User: How does this 69-residue minibinder sit on its target, a DUF2653 family protein from Alicyclobacillus?

Target: MQLHFSEQDVIDACCVYVANHHGGRPEDARVELWYDDGRGFGAYAQAGWRRVQLTEQQIVDAVAEYLAQYHNFNPYELDIHLQFPDESRIEAYIVRRDPVV

Starting binder: SLSEEERDRLWEETQAELARIGAEFWAELERIYAEHSGEEADRLAEENFRRTLERFREIMRRYRERAAQ

Backbone model:
């Protein structure tokens, strides 16, 4: 099973992540995703008076937590892959892996 | 524009909507695997997930619009 998160879906997940981890509401967060050939994926986030940088792993965690919180997925069942397919938008593919025996 | 209390209520309401949609997703997923198997169950499960994500997108889009007022 594979799902696709558009750039706005990833931004929404990051806004919720910032609200959950740093306080406030997702609407108070301003998230700007970036990709760099040398550094990979990341995000800048402004949450009220706080400035926060998100690592690639934190963006992945944000997507996983978003799905876990509202879809009741077990985050350990998800593989999340950030992509920059058209050099214009950062997107994510989500693959549900089988439970470990 | 919205007061701080109204903004807090808006986010709380949005979270409740997302949770209801998530509960509906799981109920449908359980039904799919109770009634189907193999590739058909996987296809229906993927459609259920895709449809639910579209509902989440709409809820979040509405939240952003109302929060911007």
């Amino acid at each position: 099973m594979q799902l696709h998160f558009s750039e706005q879906d990833v931004i929404d997940a990051c806004c919720v992540y910032v609200a959950n981890h740093h306080g406030g509401r997702p609407e108070d967060a301003r998230v700007e995703l970036w990709y760099d050939d040398g550094r990979g994926f990341g995000a800048y986030a402004q949450a009220g008076w706080r400035r926060v940088q998100l690592t690639e792993q934190q963006i992945v965690d944000a997507v996983a937590e978003y799905l876990a919180q509202y879809h009741n997925f077990n985050p350990y069942e998800l593989d999340i892959h950030l992509q920059f397919p058209d050099e214009s938008r950062i997107e994510a593919y989500i693959v549900r892996r089988d439970p470990v025996v | 524009s919205l007061s701080e209390e109204e903004r807090d209520r808006l986010w709380e309401e949005t979270q409740a909507e997302l949770a209801r949609i998530g509960a509906e997703f799981w109920a449908e997923l359980e039904r799919i695997y109770a009634e189907h198997s193999g590739e058909e169950a996987d296809r229906l499960a993927e459609e259920n997930f895709r449809r639910t994500l579209e509902r989440f997108r709409e809820i979040m889009r509405r939240y952003r619009e109302r929060a911007a007022q």

Model: It binds through two helices in the model. The first pairs Glu4, Arg7 and Asp8 with target Arg25 and Glu27, and lays Trp11 against target Val16, Arg25 and Pro26. The second runs from the target's N-terminal strand past Asp9 and Asp12 to Glu27. All structures and outcomes here are computed, with no experimental confirmation. Each variant is compared with the baseline, the best design so far.

User: In the second helix, Arg64 touches target Gln8 and salt-bridges Asp12. Does R64L bind more tightly?

Model: No, predicted binding is weaker, with no reliable pose. Leucine cannot pair with Asp12, which probably explains the loss.

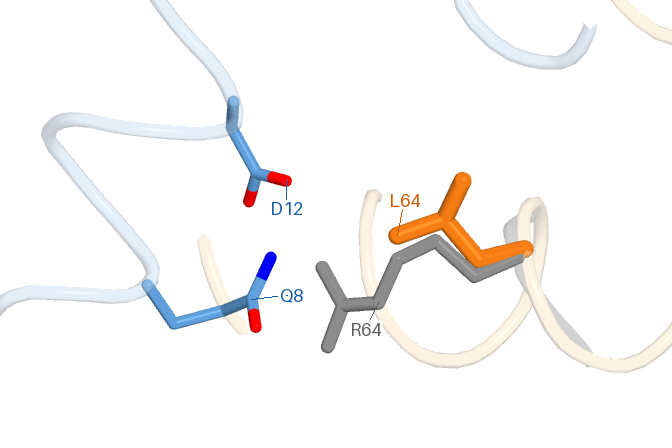
R64L overlaid on the earlier pose near target Gln8 and Asp12, with the old side chain gray, the new orange and target residues blue. Here and below, any dashes link polar atoms that lie close in one sampled model; the text goes by what most predictions agree on, which may be fewer bonds.

User: Trp26, in the first helix, hydrogen-bonds to the backbone of target His71 and Asn72. Is W26F stronger or weaker?

Model: Neither, it is predicted to be about on par. Phenylalanine rests against both residues without hydrogen bonds, while binder Trp11 loses target Val16. Aromatic packing seems sufficient here.

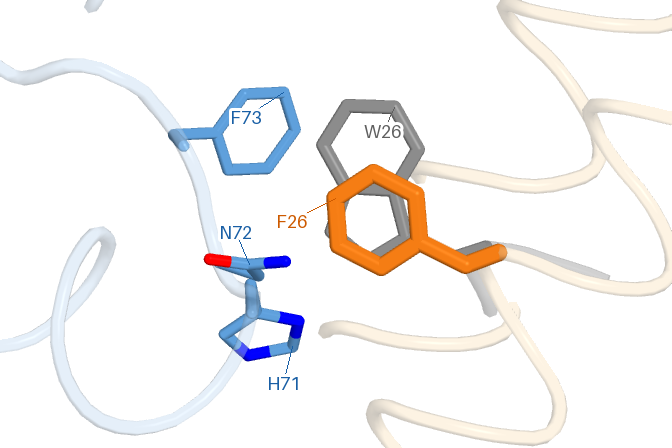
W26F beside target His71, Asn72 and Phe73.

User: Gln15 grazes target Gln69 and Tyr70, while Arg57 bonds to the target's His4 backbone and salt-bridges Asp9. Good or bad: Q15K+R57Y?

Model: Bad for predicted binding, and the placement becomes uncertain. Losing the Asp9 charge pair is a plausible cause, though Lys15 may contribute.

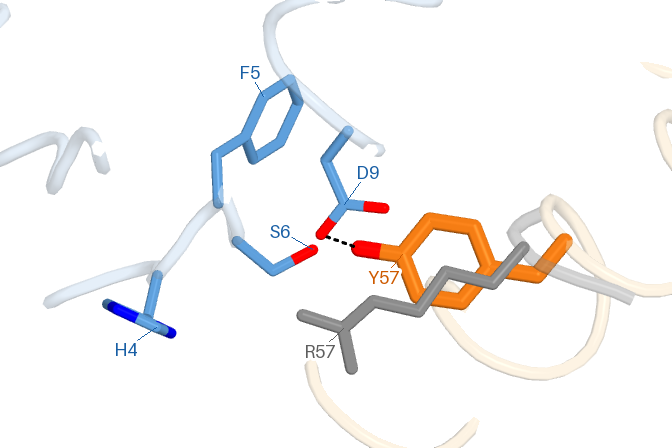
R57Y near target His4, Phe5 and Asp9.

User: Mid-way along the second helix, Phe56 nestles against target Tyr66, Tyr70 and His71, and Met60 against Asp12. Is F56Y+M60Y worse?

Model: Yes, it is predicted to be worse, without a dependable pose. An added hydroxyl at 56 or a rigid ring at 60 may not fit.

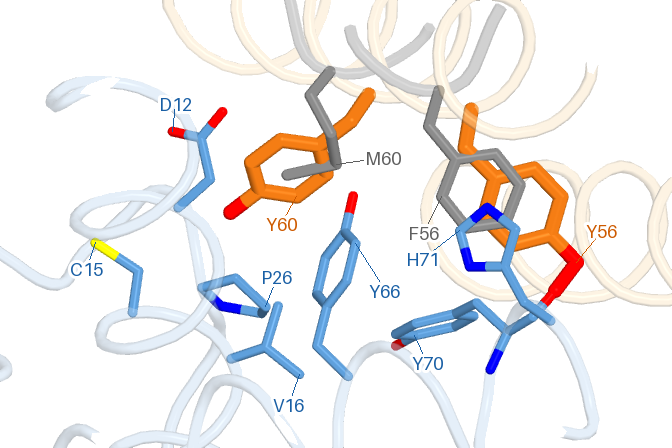
F56Y+M60Y among target Asp12, Tyr66, Tyr70 and His71.

User: Glu4 pairs with target Arg25, and Arg57 with target Asp9. Does E4Q+R57H tighten binding?

Model: No, modelled binding weakens and the pose is unclear. Glutamine is neutral and histidine short and mostly uncharged, so both salt bridges are probably lost.

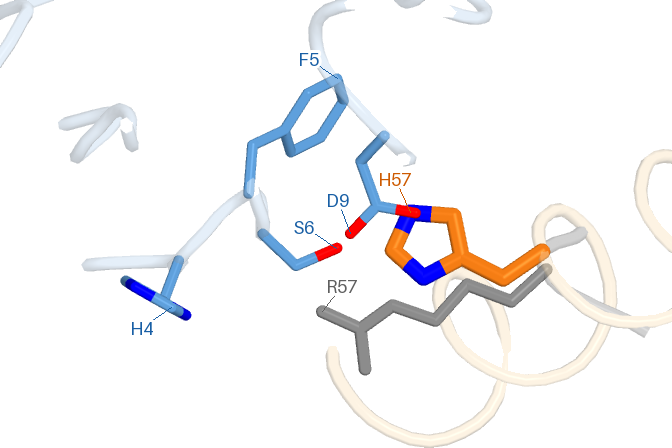
R57H overlaid on the earlier pose near target His4 and Asp9.

User: Leu18 leans on target Tyr70, which Gln15 only brushes. Is Q15V+L18I stronger or weaker?

Model: Weaker in the prediction, with no trustworthy placement. Both new residues branch near the backbone, which may strain the first helix or fit Tyr70 poorly.

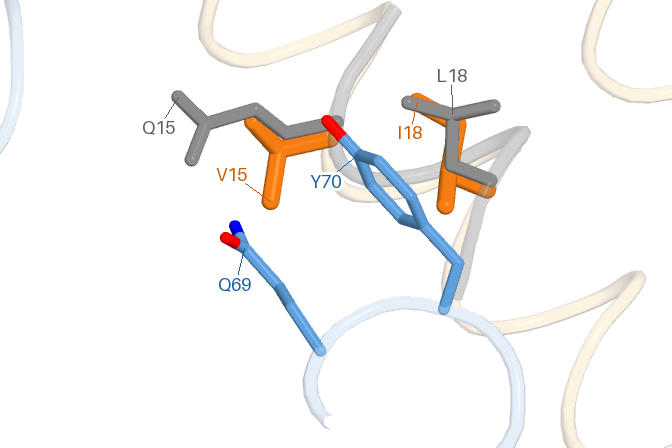
Q15V+L18I beside target Gln69 and Tyr70.

User: Leu53 touches target Phe5, a helical turn from Arg57 and its bridge to target Asp9. Good or bad: L53Y+R57W?

Model: Bad, by prediction, and the docking is uncertain. The large rings may crowd the target's strand, and the bridge is again removed.

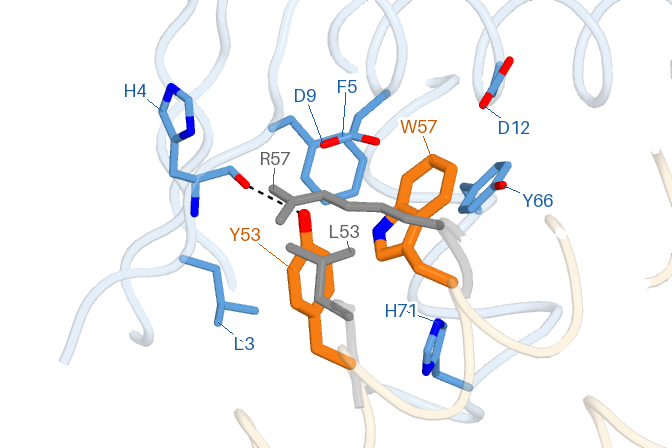
L53Y+R57W near target His4, Phe5 and Asp9.

User: Arg7 lies against target Arg25 and salt-bridges Glu27. Is R7D worse?

Model: Yes, computed binding is worse, and no convincing pose emerges. Aspartate probably turns attraction to Glu27 into repulsion.

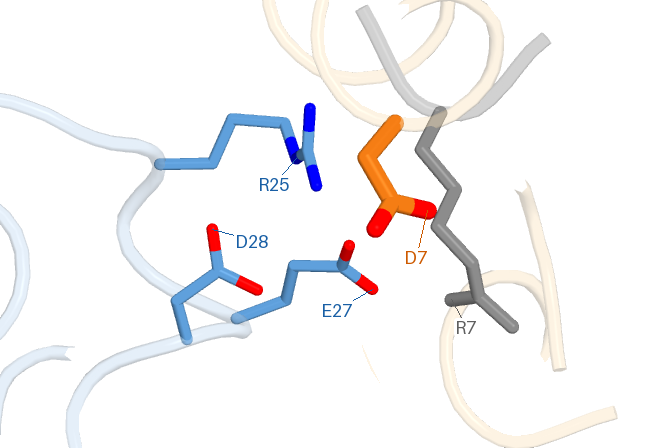
R7D overlaid on the earlier pose near target Arg25, Glu27 and Asp28.

User: Late in the second helix, Tyr63 rests on target Glu27 and hydrogen-bonds to its backbone. Does Y63K bind more tightly?

Model: No, it is predicted to be weaker, with an unreliable pose. The ring and hydroxyl apparently offer more than a positive charge near Glu27.

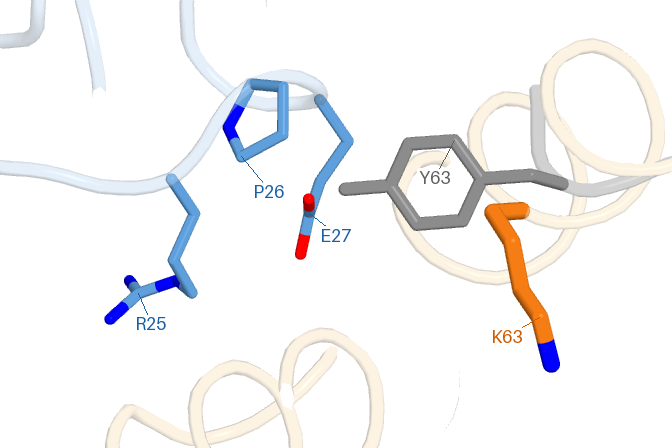
Y63K beside target Arg25, Pro26 and Glu27.

User: Is R7Q+L53F stronger or weaker, given Arg7's bridge to target Glu27 and Leu53's contact with target Phe5?

Model: Weaker, as modelled, and again poorly placed. The missing charge would agree with R7D, but extra bulk at 53 could also matter.

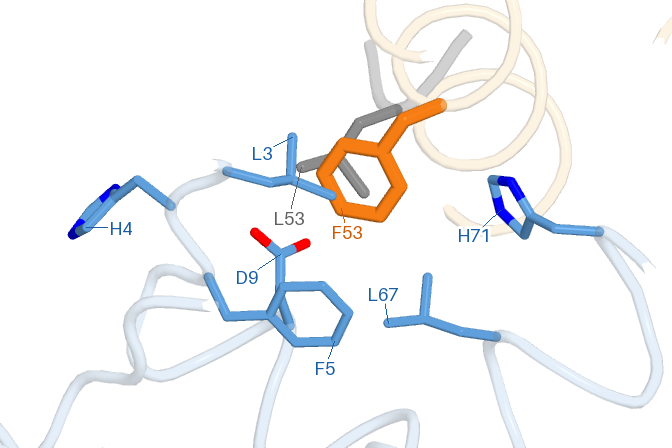
L53F near target Leu3, Phe5 and His71.

User: In the first helix, Ala19 hardly reaches target Tyr70. In the second, Phe49 contacts target Met1, Leu3 and Phe73. Good or bad: A19K+F49W?

Model: Good for predicted binding, so this becomes the baseline. Lys19 lies against Tyr70, and Trp49 keeps the old contacts while reaching target Ile94 and Arg96. Either could be responsible.

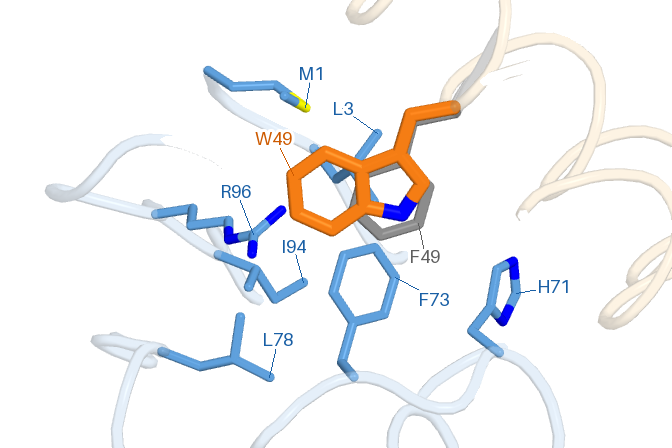
F49W among target Met1, Leu3, Phe73, Ile94 and Arg96.

User: Is W49F, which undoes that tryptophan and its reach to target Ile94 and Arg96, worse?

Model: No, it is predicted to be far better and becomes the baseline. Phe49 now sits among target Leu3, Phe5, Leu67, His71 and Phe73. Binder Phe25 gains target His71, Ala45 meets target Met1, and Glu46 bonds to the target's Gln2 backbone. The smaller ring seems to seat better.

Only A19K now differs from the start, so it accounts for the net gain, perhaps because lysine's long chain covers Tyr70's ring as alanine cannot.

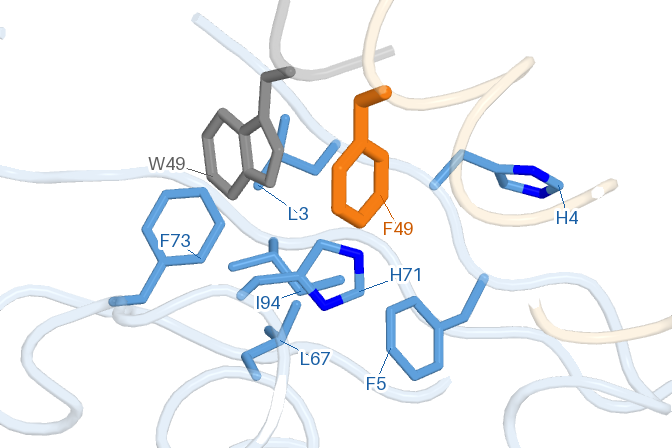
W49F among target Leu3, Phe5, Leu67, His71 and Phe73.

User: Glu30 and Arg50, one on each helix, have no consistent target contact. Does E30Q+R50E bind more tightly?

Model: Yes, predicted binding is tighter, and both substitutions are carried forward. Gln30 still has no steady partner, and Glu50 just grazes target His4. Binder Leu29 gains target Phe73, while Trp26 loses target His71. These contacts do not clearly explain the gain.

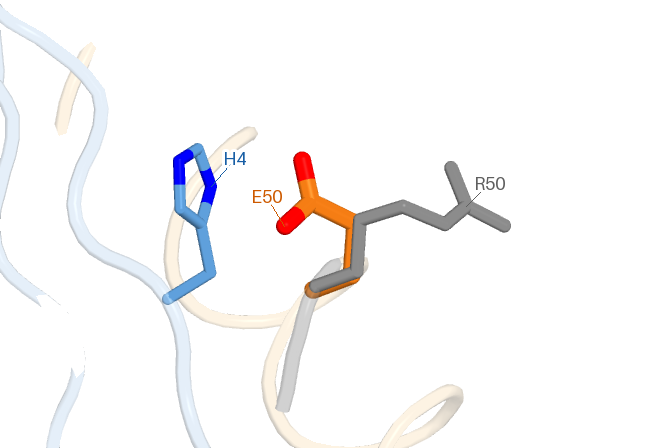
R50E beside target His4.

User: Tyr33 skims target Met1, and Leu53 now touches target Phe5 and Asp9. Is Y33F+L53H stronger or weaker?

Model: Neither, the prediction is about level, so the baseline stays. Phe33 rests on Met1. His53 keeps leucine's contacts, adds target Tyr66 and His71, and hydrogen-bonds to Asp9 and His71. Those bonds may only repay the cost of burying a polar ring.

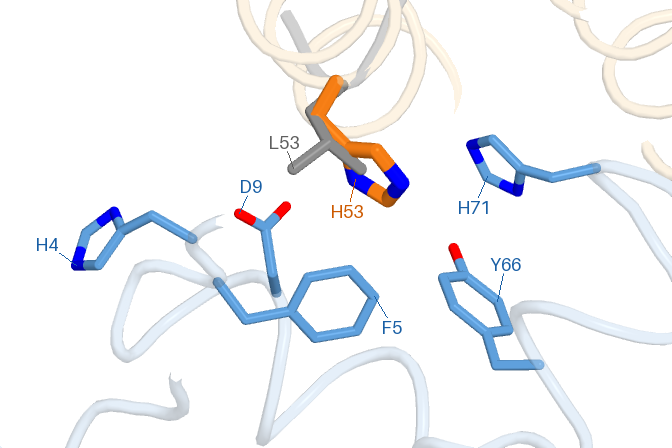
L53H among target Phe5, Asp9, Tyr66 and His71.

User: In the first helix, Phe25 covers target His71 and Phe73, and Leu29 meets target Met1 and Phe73. Good or bad: F25D+L29M?

Model: Neither good nor bad for predicted binding, leaving the baseline unchanged. Asp25 scarcely reaches His71, Met29 keeps only Phe73, and binder Glu46 picks up Met1. This patch appears forgiving.

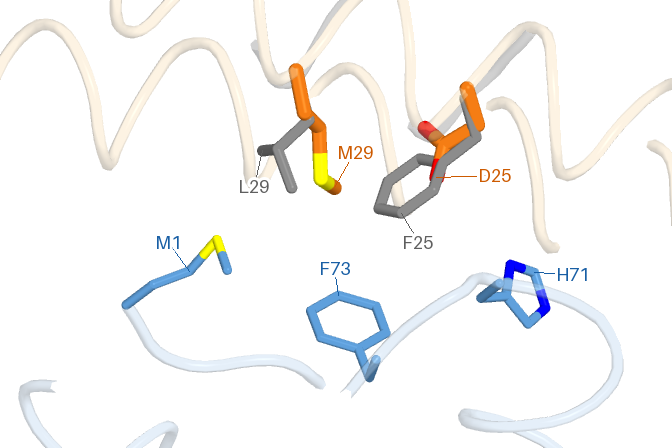
F25D+L29M near target Met1, His71 and Phe73.

User: Leu18 still rests on target Tyr70, and Arg64 pairs with target Asp12. Is L18K+R64F worse?

Model: Yes, it is predicted to be far worse, with no credible pose. As with R64L, the Asp12 bridge is removed, and a charge at 18 may also disturb packing on Tyr70.

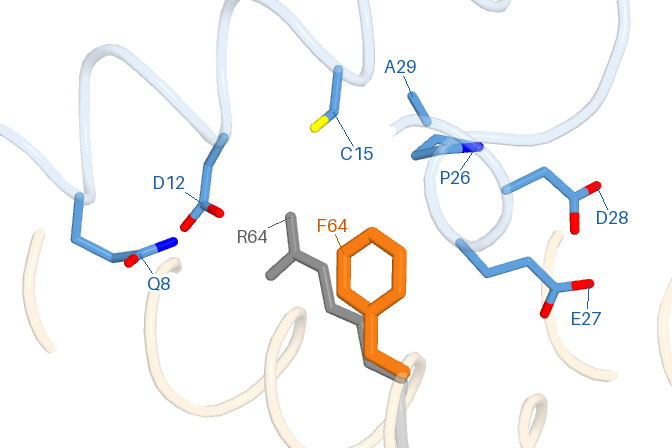
R64F overlaid on the earlier pose near target Gln8, Asp12 and Glu27.

User: Which design is best overall?

Model: The one carrying A19K+E30Q+R50E. It is predicted to bind far better than the start, with a confidently modelled interface.

Final binder: SLSEEERDRLWEETQAELKRIGAEFWAELQRIYAEHSGEEADRLAEENFERTLERFREIMRRYRERAAQ

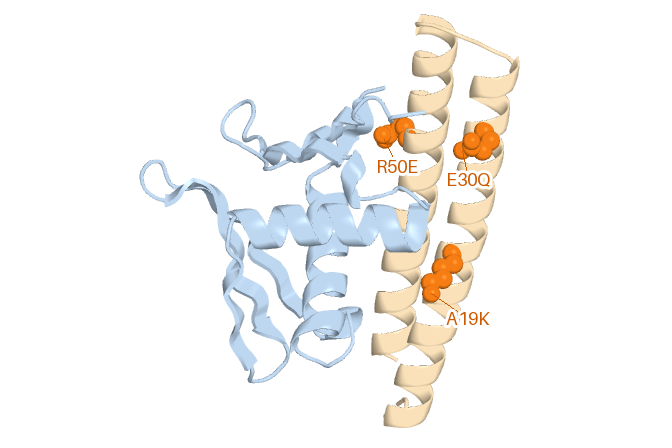
The final complex, with the target pale blue, the binder pale orange and side chains that differ from the start as orange spheres.

User: What does this target want from a binder?

Model: The predictions favor aromatic packing flanked by charge pairs. The clearest cases are Lys19 on target Tyr70, phenylalanine over tryptophan at 49, Tyr63 against target Glu27, and arginines at 7 and 64 facing target Glu27 and Asp12. Arg57 opposite target Asp9, Leu18, Phe56 and Met60 also look worth keeping, though they change only alongside other substitutions. Gln30 and Glu50 help as a pair.

Position 26 accepts phenylalanine, and 25, 29, 33 and 53 tolerate the paired changes F25D+L29M and Y33F+L53H. The predictions argue against stripping the arginines' charge, trading Tyr63 for lysine, or adding bulk merely to gain contacts.